# Side-chain replacements in a minibinder against a Ppx/GppA phosphatase

The target was a putative exopolyphosphatase of the Ppx/GppA family.

Target sequence: MRVGAIDCGTNSIRLLIADIDPATYAVRDIVRRMEVVRLGYGVDRTGRLDPERIVATLAMCREYAAQCREHGTVAIRFAATSASRDASNAAVFVEGVQDAFGDLGVTPEVISGAEEAALSFRGATGDLHAAGIPGPYLVVDIGGGSTEFVLGTTDVDASLSTDVGCVRLTERHLRSDPPTEAEVAAARADVEAAINAAADVVPLDRTATLVGLAGSVTTVTAHALALAAYEPTAIHLSTMDAAAMHAACDDLIAMSRADRAALPFMHPGRVDVIGGGALVWRTVIDRVVAAAGEVPIVTSEHDILDGIALSLVPRPIVP

Starting binder sequence: MKRITIDFQEAGFISRLRDAVEENIDELELVNVDFSEFDDDLLDRIFDLIDRFEDNGGEIDLDFS

Backbone model:
């Protein structure tokens, strides 16, 4: 079954055209793109979507629609930022998207936080099921300002978002180059408090496989694998034990900016914040091992975009 | 009147951008800007800082290469 998934956020729009096996839910990419369009530019200040940003976004929508037609997609889902509903001129964008897709019949959807978590979970874990990697999965998504904890097997059983992330910890605590032991200890205390709150809602002891998402985790994994370049295909579904992940995290936490920048896979924009992200990941791993024992630790390159694609394939009805 | 150049291929460029927002910098030149390899969280951080710099009255000159 060939589907199209579109994720239109505040700053970027993304397309996945994929073949999905309706029996196994295995996903095979045909087209995967991201473009910066800044649909949300100025919206918090003005209450309006910027006309030039609408034009840029709709130009990309027309290209995406053309690719969906060219590849013969049978179903398309378009997830959009809440700004596309709440702005005073939101109708201009919505109608523009409908025009761009034409008879493909696409309308932007603003999805709820609960559905967003479910789609992200499904996107991150779909390949794990296909590979026979055991659940329940604890999916941990380490962002700049927040970290999400999601436990489940096929569906989400429990989830919580916390206010720690790679940017937030770096700006609050990890200001020296390299960070000092006192700074690391203070940052770790924040992470421990956040995980304590998460553990009240998300039972860590039920974890059979720990799954890490997002740029901090993928960068730690690239370091653990000693990659000569950032290689998504080498990173995706790589499985490690806690000792290997601890060593990679500890290295990145302790490094100066110059030493981080010298790593061949390191993105310049990650150099300042990777220590904070590695500290979150390090601390999460410690807490999961303490609660559930040694479990496989898997890195996934897949996210909500893959989940949106999977949502277009009907699930079997079970009695 | 202070003008600085931030090279997006240089390590630490996000910290330099944050410092420009927090200081009395009048003009900011951003060079070698390529967003294709940034995660959404990094993009959101970069654009938050750019928007705050402009909201404070700063002027930005973008040089895509």
């Amino acid at each position: 079954m060939r589907v199209g998934a579109i994720d239109c956020g505040t700053n970027s729009i993304r397309l996945l055209i994929a073949d999905i096996d309706p029996a196994t839910y295995a996903v095979r990419d045909i087209v995967r793109r991201m473009e910066v369009v800044r649909l949300g530019y100025g919206v918090d200040r003005t209450g309006r979507l910027d006309p030039e940003r609408i034009v840029a976004t709709l130009a990309m929508c027309r290209e995406y629609a053309a690719q969906c037609r060219e590849h013969g997609t049978v179903a398309i889902r378009f997830a959009a930022t809440s700004a596309s509903r709440d702005a005073s001129n939101a109708a201009v964008f919505v109608e523009g998207v409908q025009d761009a897709f034409g008879d493909l019949g696409v309308t932007p959807e603003v999805i709820s936080g609960a559905e967003e978590a479910a789609l992200s979970f499904r996107g991150a874990t779909g390949d794990l099921h296909a590979a026979g990697i055991p659940g329940p999965y604890l999916v941990v998504d380490i962002g700049g300002g927040s970290t999400e904890f999601v436990l489940g097997t096929t569906d989400v059983d429990a989830s919580l978002s916390t206010d720690v992330g790679c940017v937030r910890l770096t700006e609050r605590h990890l200001r020296s180059d390299p960070p000092t032991e006192a700074e690391v200890a203070a940052a770790r205390a924040d992470v421990e408090a956040a995980i304590n709150a998460a553990a009240d809602v998300v039972p860590l002891d039920r974890t059979a496989t720990l799954v890490g998402l997002a740029g901090s985790v993928t960068t730690v994994t690239a370091h653990a694998l000693a990659l000569a370049a950032y290689e998504p295909t080498a990173i995706h579904l790589s499985t490690m034990d806690a000792a290997a992940m601890h060593a990679a995290c500890d290295d990145l936490i302790a490094m100066s900016r110059a030493d981080r920048a010298a790593l061949p896979f390191m993105h310049p924009g990650r150099v300042d914040v990777i220590g904070g992200g590695a500290l979150v990941w390090r601390t999460v791993i410690d807490r999961v091992v303490a609660a559930a024992g040694e479990v496989p630790i898997v890195t996934s390159e897949h996210d909500i975009l893959d989940g949106i694609a999977l949502s277009l394939v009907p699930r079997p009805i079970v009695p | 009147m202070k003008r600085i150049t931030i090279d997006f291929q240089e390590a630490g460029f996000i910290s330099r951008l944050r410092d420009a927002v927090e200081e009395n910098i009048d003009e900011l030149e951003l060079v070698n800007v390529d967003f294709s390899e940034f995660d959404d969280d990094l993009l959101d951080r970069i654009f938050d800082l750019i928007d705050r710099f402009e909201d404070n009255g700063g002027e930005i000159d973008l040089d895509f290469s």

All structures and changes in binding described here came from computation, not experiment.

Variant 1 made F13E and F35M in the starting design, the initial reference. Binder F13, in helix 1, lay against target P268 and G269, and loop residue F35 against target V36. The pair underperformed in silico and was dropped. E13 hydrogen-bonded to the target's G269 backbone, while M35 only grazed its M34 and V36. Lost aromatic packing at either position could explain the result.

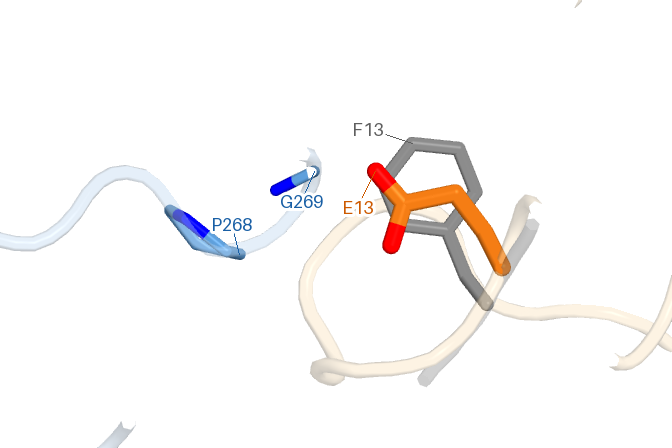
F13E beside target P268 and G269, with the old side chain gray, the new one orange and target residues blue. Here and below, any dashes link polar atoms that lie close in one sampled model; a bond that most other predictions lack is treated as absent in the text.

Variant 2 combined the loop replacements E10A and D39S. E10 had brushed target P268, and D39 had formed a salt bridge with target R270. In silico, the variant underperformed the reference. A10 remained peripheral, and S39 kept a hydrogen bond to R270, probably a poor substitute for a pair of opposite charges.

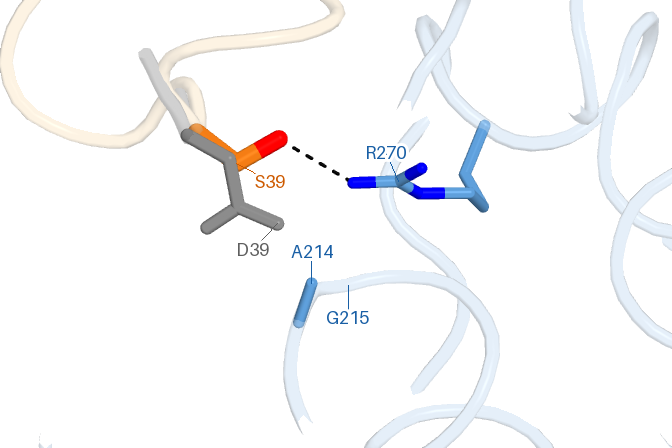
D39S with target A214, G215 and R270.

Variant 3 introduced G12Y and F47Q. The loop glycine had sat lightly against target P268 and D272, while F47, in helix 2, covered target N11, V36 and R38. This design underperformed by a wide margin in silico. It could not be placed reliably on the target, so crowding by tyrosine and loss of the phenylalanine's packing were only conjectures.

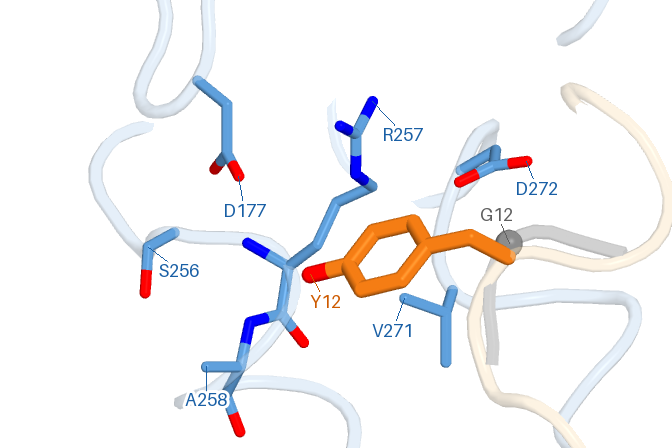
G12Y laid onto the reference pose, near target R257, V271 and D272.

Variant 4 altered helix 2 with D51E and E54A. D51 had paired with target R38, and E54 had skimmed target Y41. The reference outperformed it in silico. E51 rested on Y41 without the salt bridge, and A54 made no lasting contact. The longer acid may have been poorly positioned for R38 despite keeping its charge.

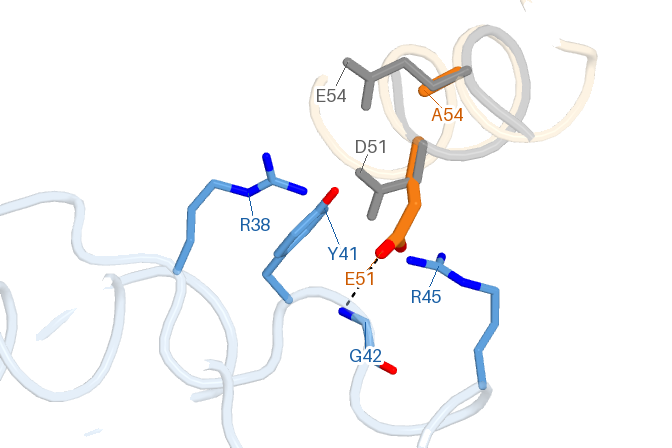
D51E and E54A near target R38 and Y41.

Variant 5 carried E10D, in the loop beside target P268, and D41E, where helix 2 met target G143. It performed on a par with the reference in silico and was not kept. D10 stayed marginal, and E41 reached target G144 as well as G143, an extra contact that brought no evident benefit.

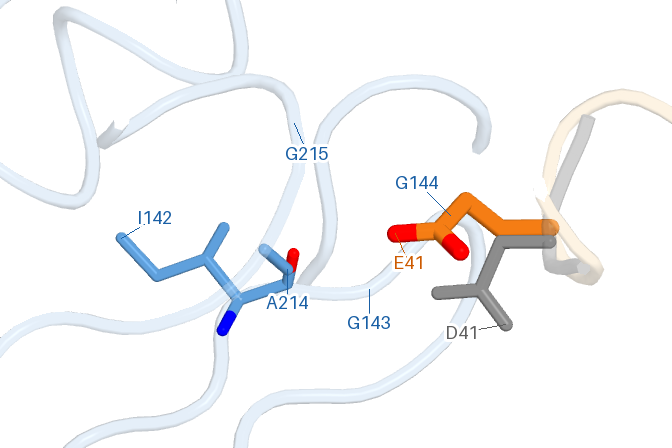
D41E beside target G143 and G144.

Variant 6 paired two loop replacements, A11G and D39E. A11 had leaned on target V271, and D39 had bridged to target R270. The variant outperformed the starting design in silico and became the reference. E39 preserved the salt bridge and added a hydrogen bond to the target's G215 backbone, G11 made only faint contacts, and binder L43 gained packing against target N11. Glutamate's reach plausibly helped, although neither replacement was tested alone.

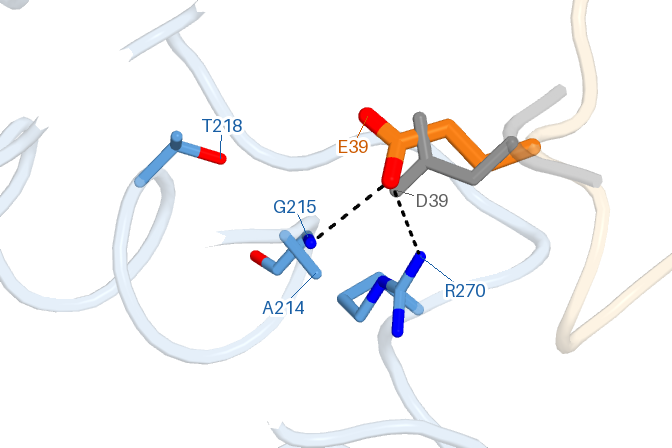
D39E among target A214, G215, T218 and R270.

Variant 7 brought together E10L, F13Y, E37V and D40E. F13 had covered target P268 and G269, and loop residue E37 had held target H267 through packing and a backbone hydrogen bond. E10 had only grazed target P268, and D40 target N11 and S12. The combination underperformed heavily in silico. The binder shifted: Y13 hydrogen-bonded to target G269 and D272, V37 lost the bond to H267, L10 lost contact, and E40 approached target D7. Repulsion between those acids may have contributed, as may the loss of binder S15's bonds to D272.

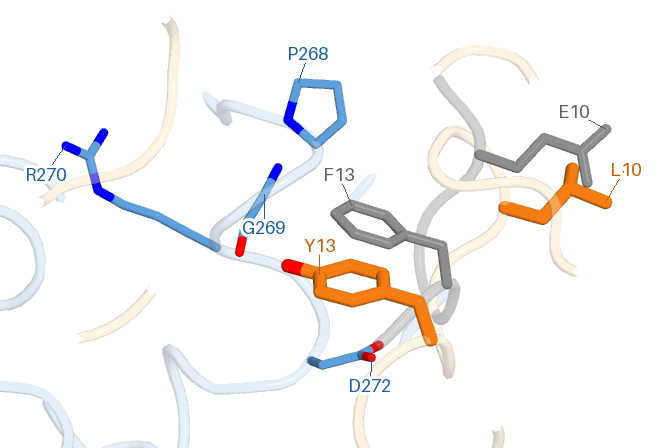
F13Y and E10L with target P268, G269 and D272.

Variant 8 comprised F8Y, F13A, S15R and D55F. In helix 1, F13 had rested on target P268 and G269, and S15 had hydrogen-bonded to target D272. F8 and D55 had lightly touched target P268 and R45, respectively. It underperformed the reference in silico. Y8 settled onto target H267, P268 and G269, while A13 made little contact and F55 none that lasted. R15 gave up serine's side-chain bond and lay against target R257. Like-charge repulsion and the missing F13 ring were both plausible costs.

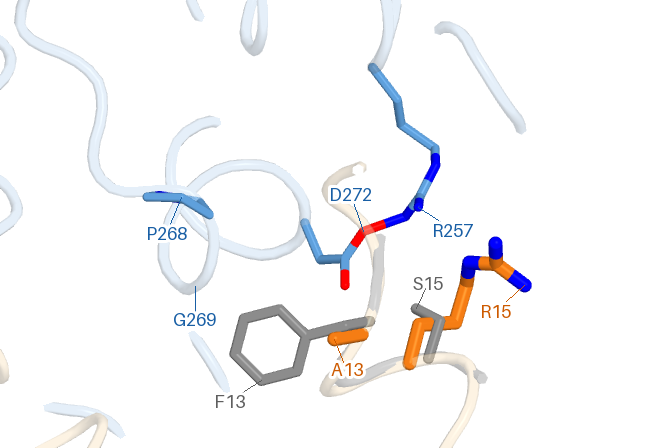
S15R and F13A near target R257, P268, G269 and D272.

Variant 9 made G11L, S36D and E37N in the loops and R45F in helix 2. G11 had skimmed target P268 and V271, and S36 target M34 and V36. E37 had held target H267, while binder R45 lay on target V167 and paired with target E171. In silico, the design greatly underperformed. L11 met target R257, A258 and A261, D36 bonded to the target's V36 backbone, and N37 retained only its backbone bond. F45 packed against V167 and E171 without a polar link. That loss, or bulk at position 11, may have outweighed the added contacts.

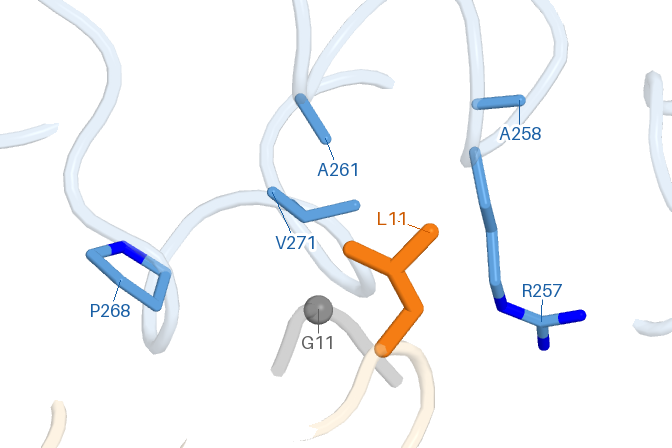
G11L beside target R257, A258 and A261.

Variant 10 combined R18W in helix 1 with S36M in the loop. R18 had made slight contact with target E171, and S36 with target M34 and V36. The reference outperformed this pair in silico. W18 lay against target R175 and M36 against target M34, added packing that left the decline unexplained.

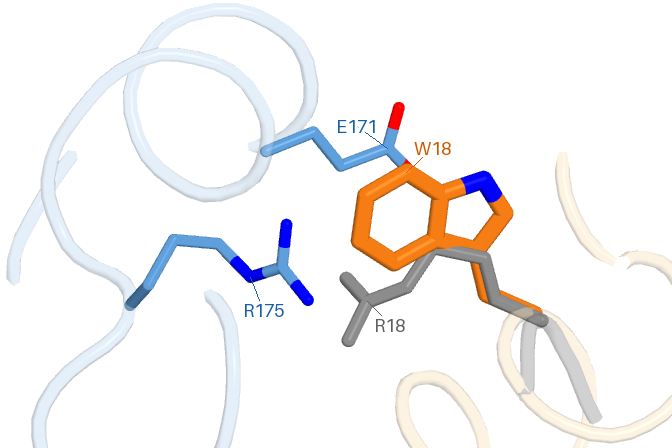
R18W with target E171 and R175.

Variant 11 introduced F8L and D44P. Loop residue F8 had grazed target P268, and D44, in helix 2, had hydrogen-bonded to target N11. The variant roughly matched the reference in silico and was set aside. L8 stayed peripheral and P44 lost the bond. New backbone bonds from binder G12 and F13 to target D272, and a salt bridge from binder E22 to target R175, may have compensated.

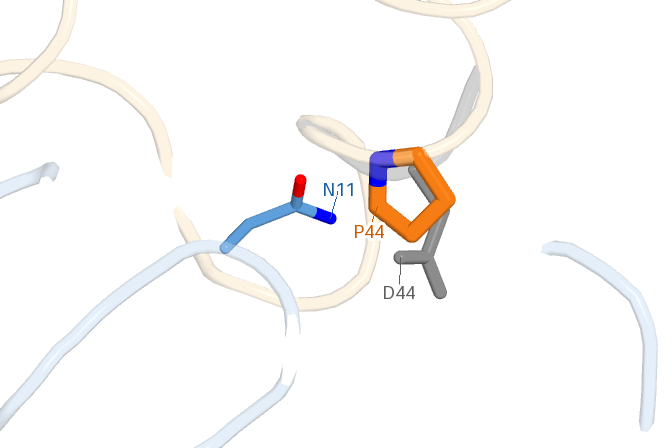
D44P beside target N11.

Variant 12 replaced two loop acids through E37Q and E39K. E37 had engaged target H267, and E39 target G215 and R270. The result underperformed sharply in silico. Q37 still contacted H267, but K39 abandoned R270 for a salt bridge with target E301, and binder I14 lost a backbone bond to target D272. Together with variants 2 and 6, this suggested that position 39 was best served by an acid facing R270.

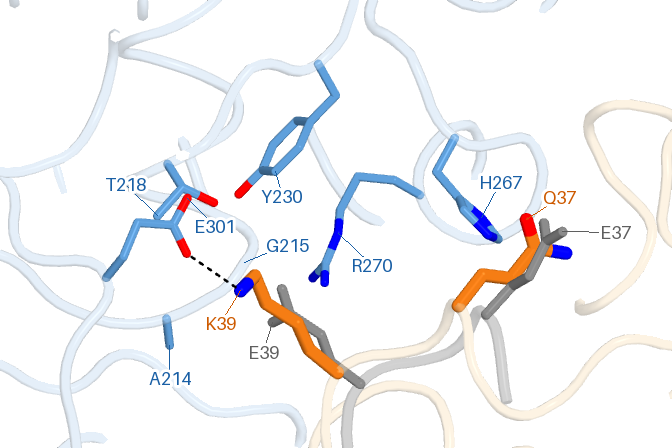
E39K and E37Q among target G215, H267, R270 and E301.

Variant 13 changed both helices, with I14L and R45Y. I14 had made a backbone hydrogen bond to target D272, and binder R45 had contacted target V167 and E171. Outperforming the reference in silico, this variant took its place. L14 kept the bond and added packing against target G269 and D272. Y45 covered V167 and E171 and hydrogen-bonded to the latter, while binder E22 paired with target R175. Tyrosine's hydroxyl may have supplied what phenylalanine lacked in variant 9, but the accompanying replacements prevented a clean comparison.

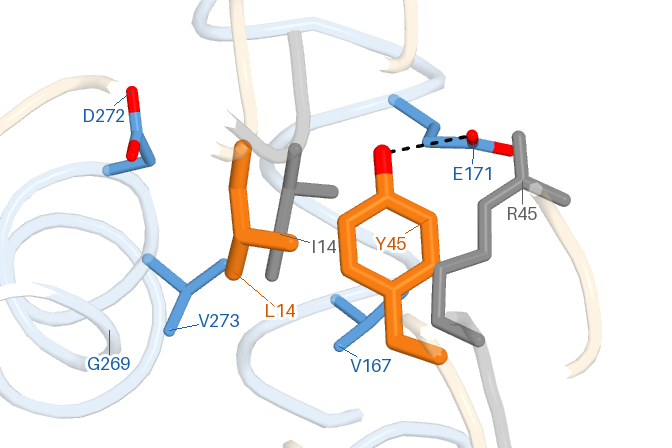
R45Y and I14L with target V167, E171, G269 and D272.

Variant 14 enlarged four side chains through F8W, L14F, F35W and L42F. F8 had brushed target P268, L14 had met target G269 and D272, F35 had covered target V36, and L42, in helix 2, had rested on target G269 and R270. It underperformed badly in silico. W8 reached G269, W35 stayed on V36, and F14 and F42 both contacted target V167 and V273. The binder moved, however, and its F13 lost its packing, suggesting that the combined bulk did not fit the earlier pose.

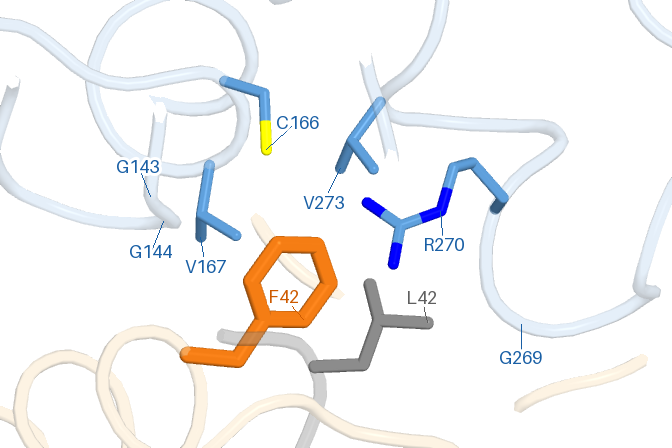
L42F among target C166, V167, R270 and V273.

Variant 15 combined F8L, S15A, S36N and L42I. S15 had hydrogen-bonded to target R257 and D272, and L42 had lain on target G269 and R270. F8 had skimmed target P268, and S36 target M34 and V36. In silico it outperformed the reference, and all four replacements were kept. N36 hydrogen-bonded to target E35 and the V36 backbone. A15 retained packing on R257 and the backbone bond to D272, while L8 and I42 kept their predecessors' contacts. Binder F38 gained target G269, although E39 lost its bond to target G215. Neutral asparagine may have suited the acidic E35 better than aspartate had, but its contribution was not isolated.

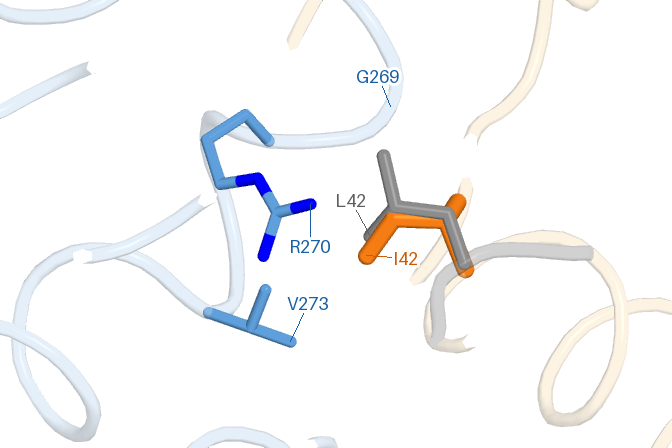
L42I beside target G269, R270 and V273.

Variant 15 was the best design overall and far outperformed the start in silico, with a confidently predicted interface. It carried F8L, A11G, I14L, S15A, S36N, D39E, L42I and R45Y.

Final binder sequence: MKRITIDLQEGGFLARLRDAVEENIDELELVNVDFNEFEDDILDYIFDLIDRFEDNGGEIDLDFS

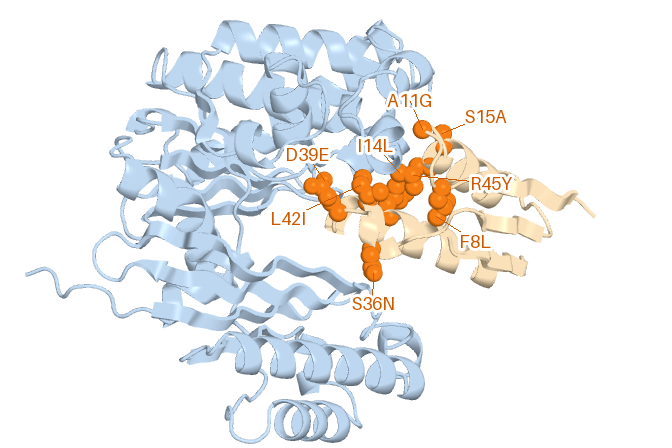
The final complex, with the target pale blue, the binder pale orange and side chains that differ from the start as orange spheres.

The predictions favored a binder that covered the target's H267 to D272 stretch with hydrophobic side chains: phenylalanine at 13 and 38, and aliphatic residues at 14 and 42. The best design also had small residues at 11 and 15, an acid at 39 facing target R270, tyrosine at 45 against target V167 and E171, and asparagine at 36 beside target E35. Binder F35 and F47 remained on target V36, and D51 stayed paired with target R38. Because replacements always came in groups, each preference was an inference. With that caution, the predictions argued against replacing F13, removing the negative charge at 39, bringing like charges together at 15 or 40, and enlarging several interface side chains at once.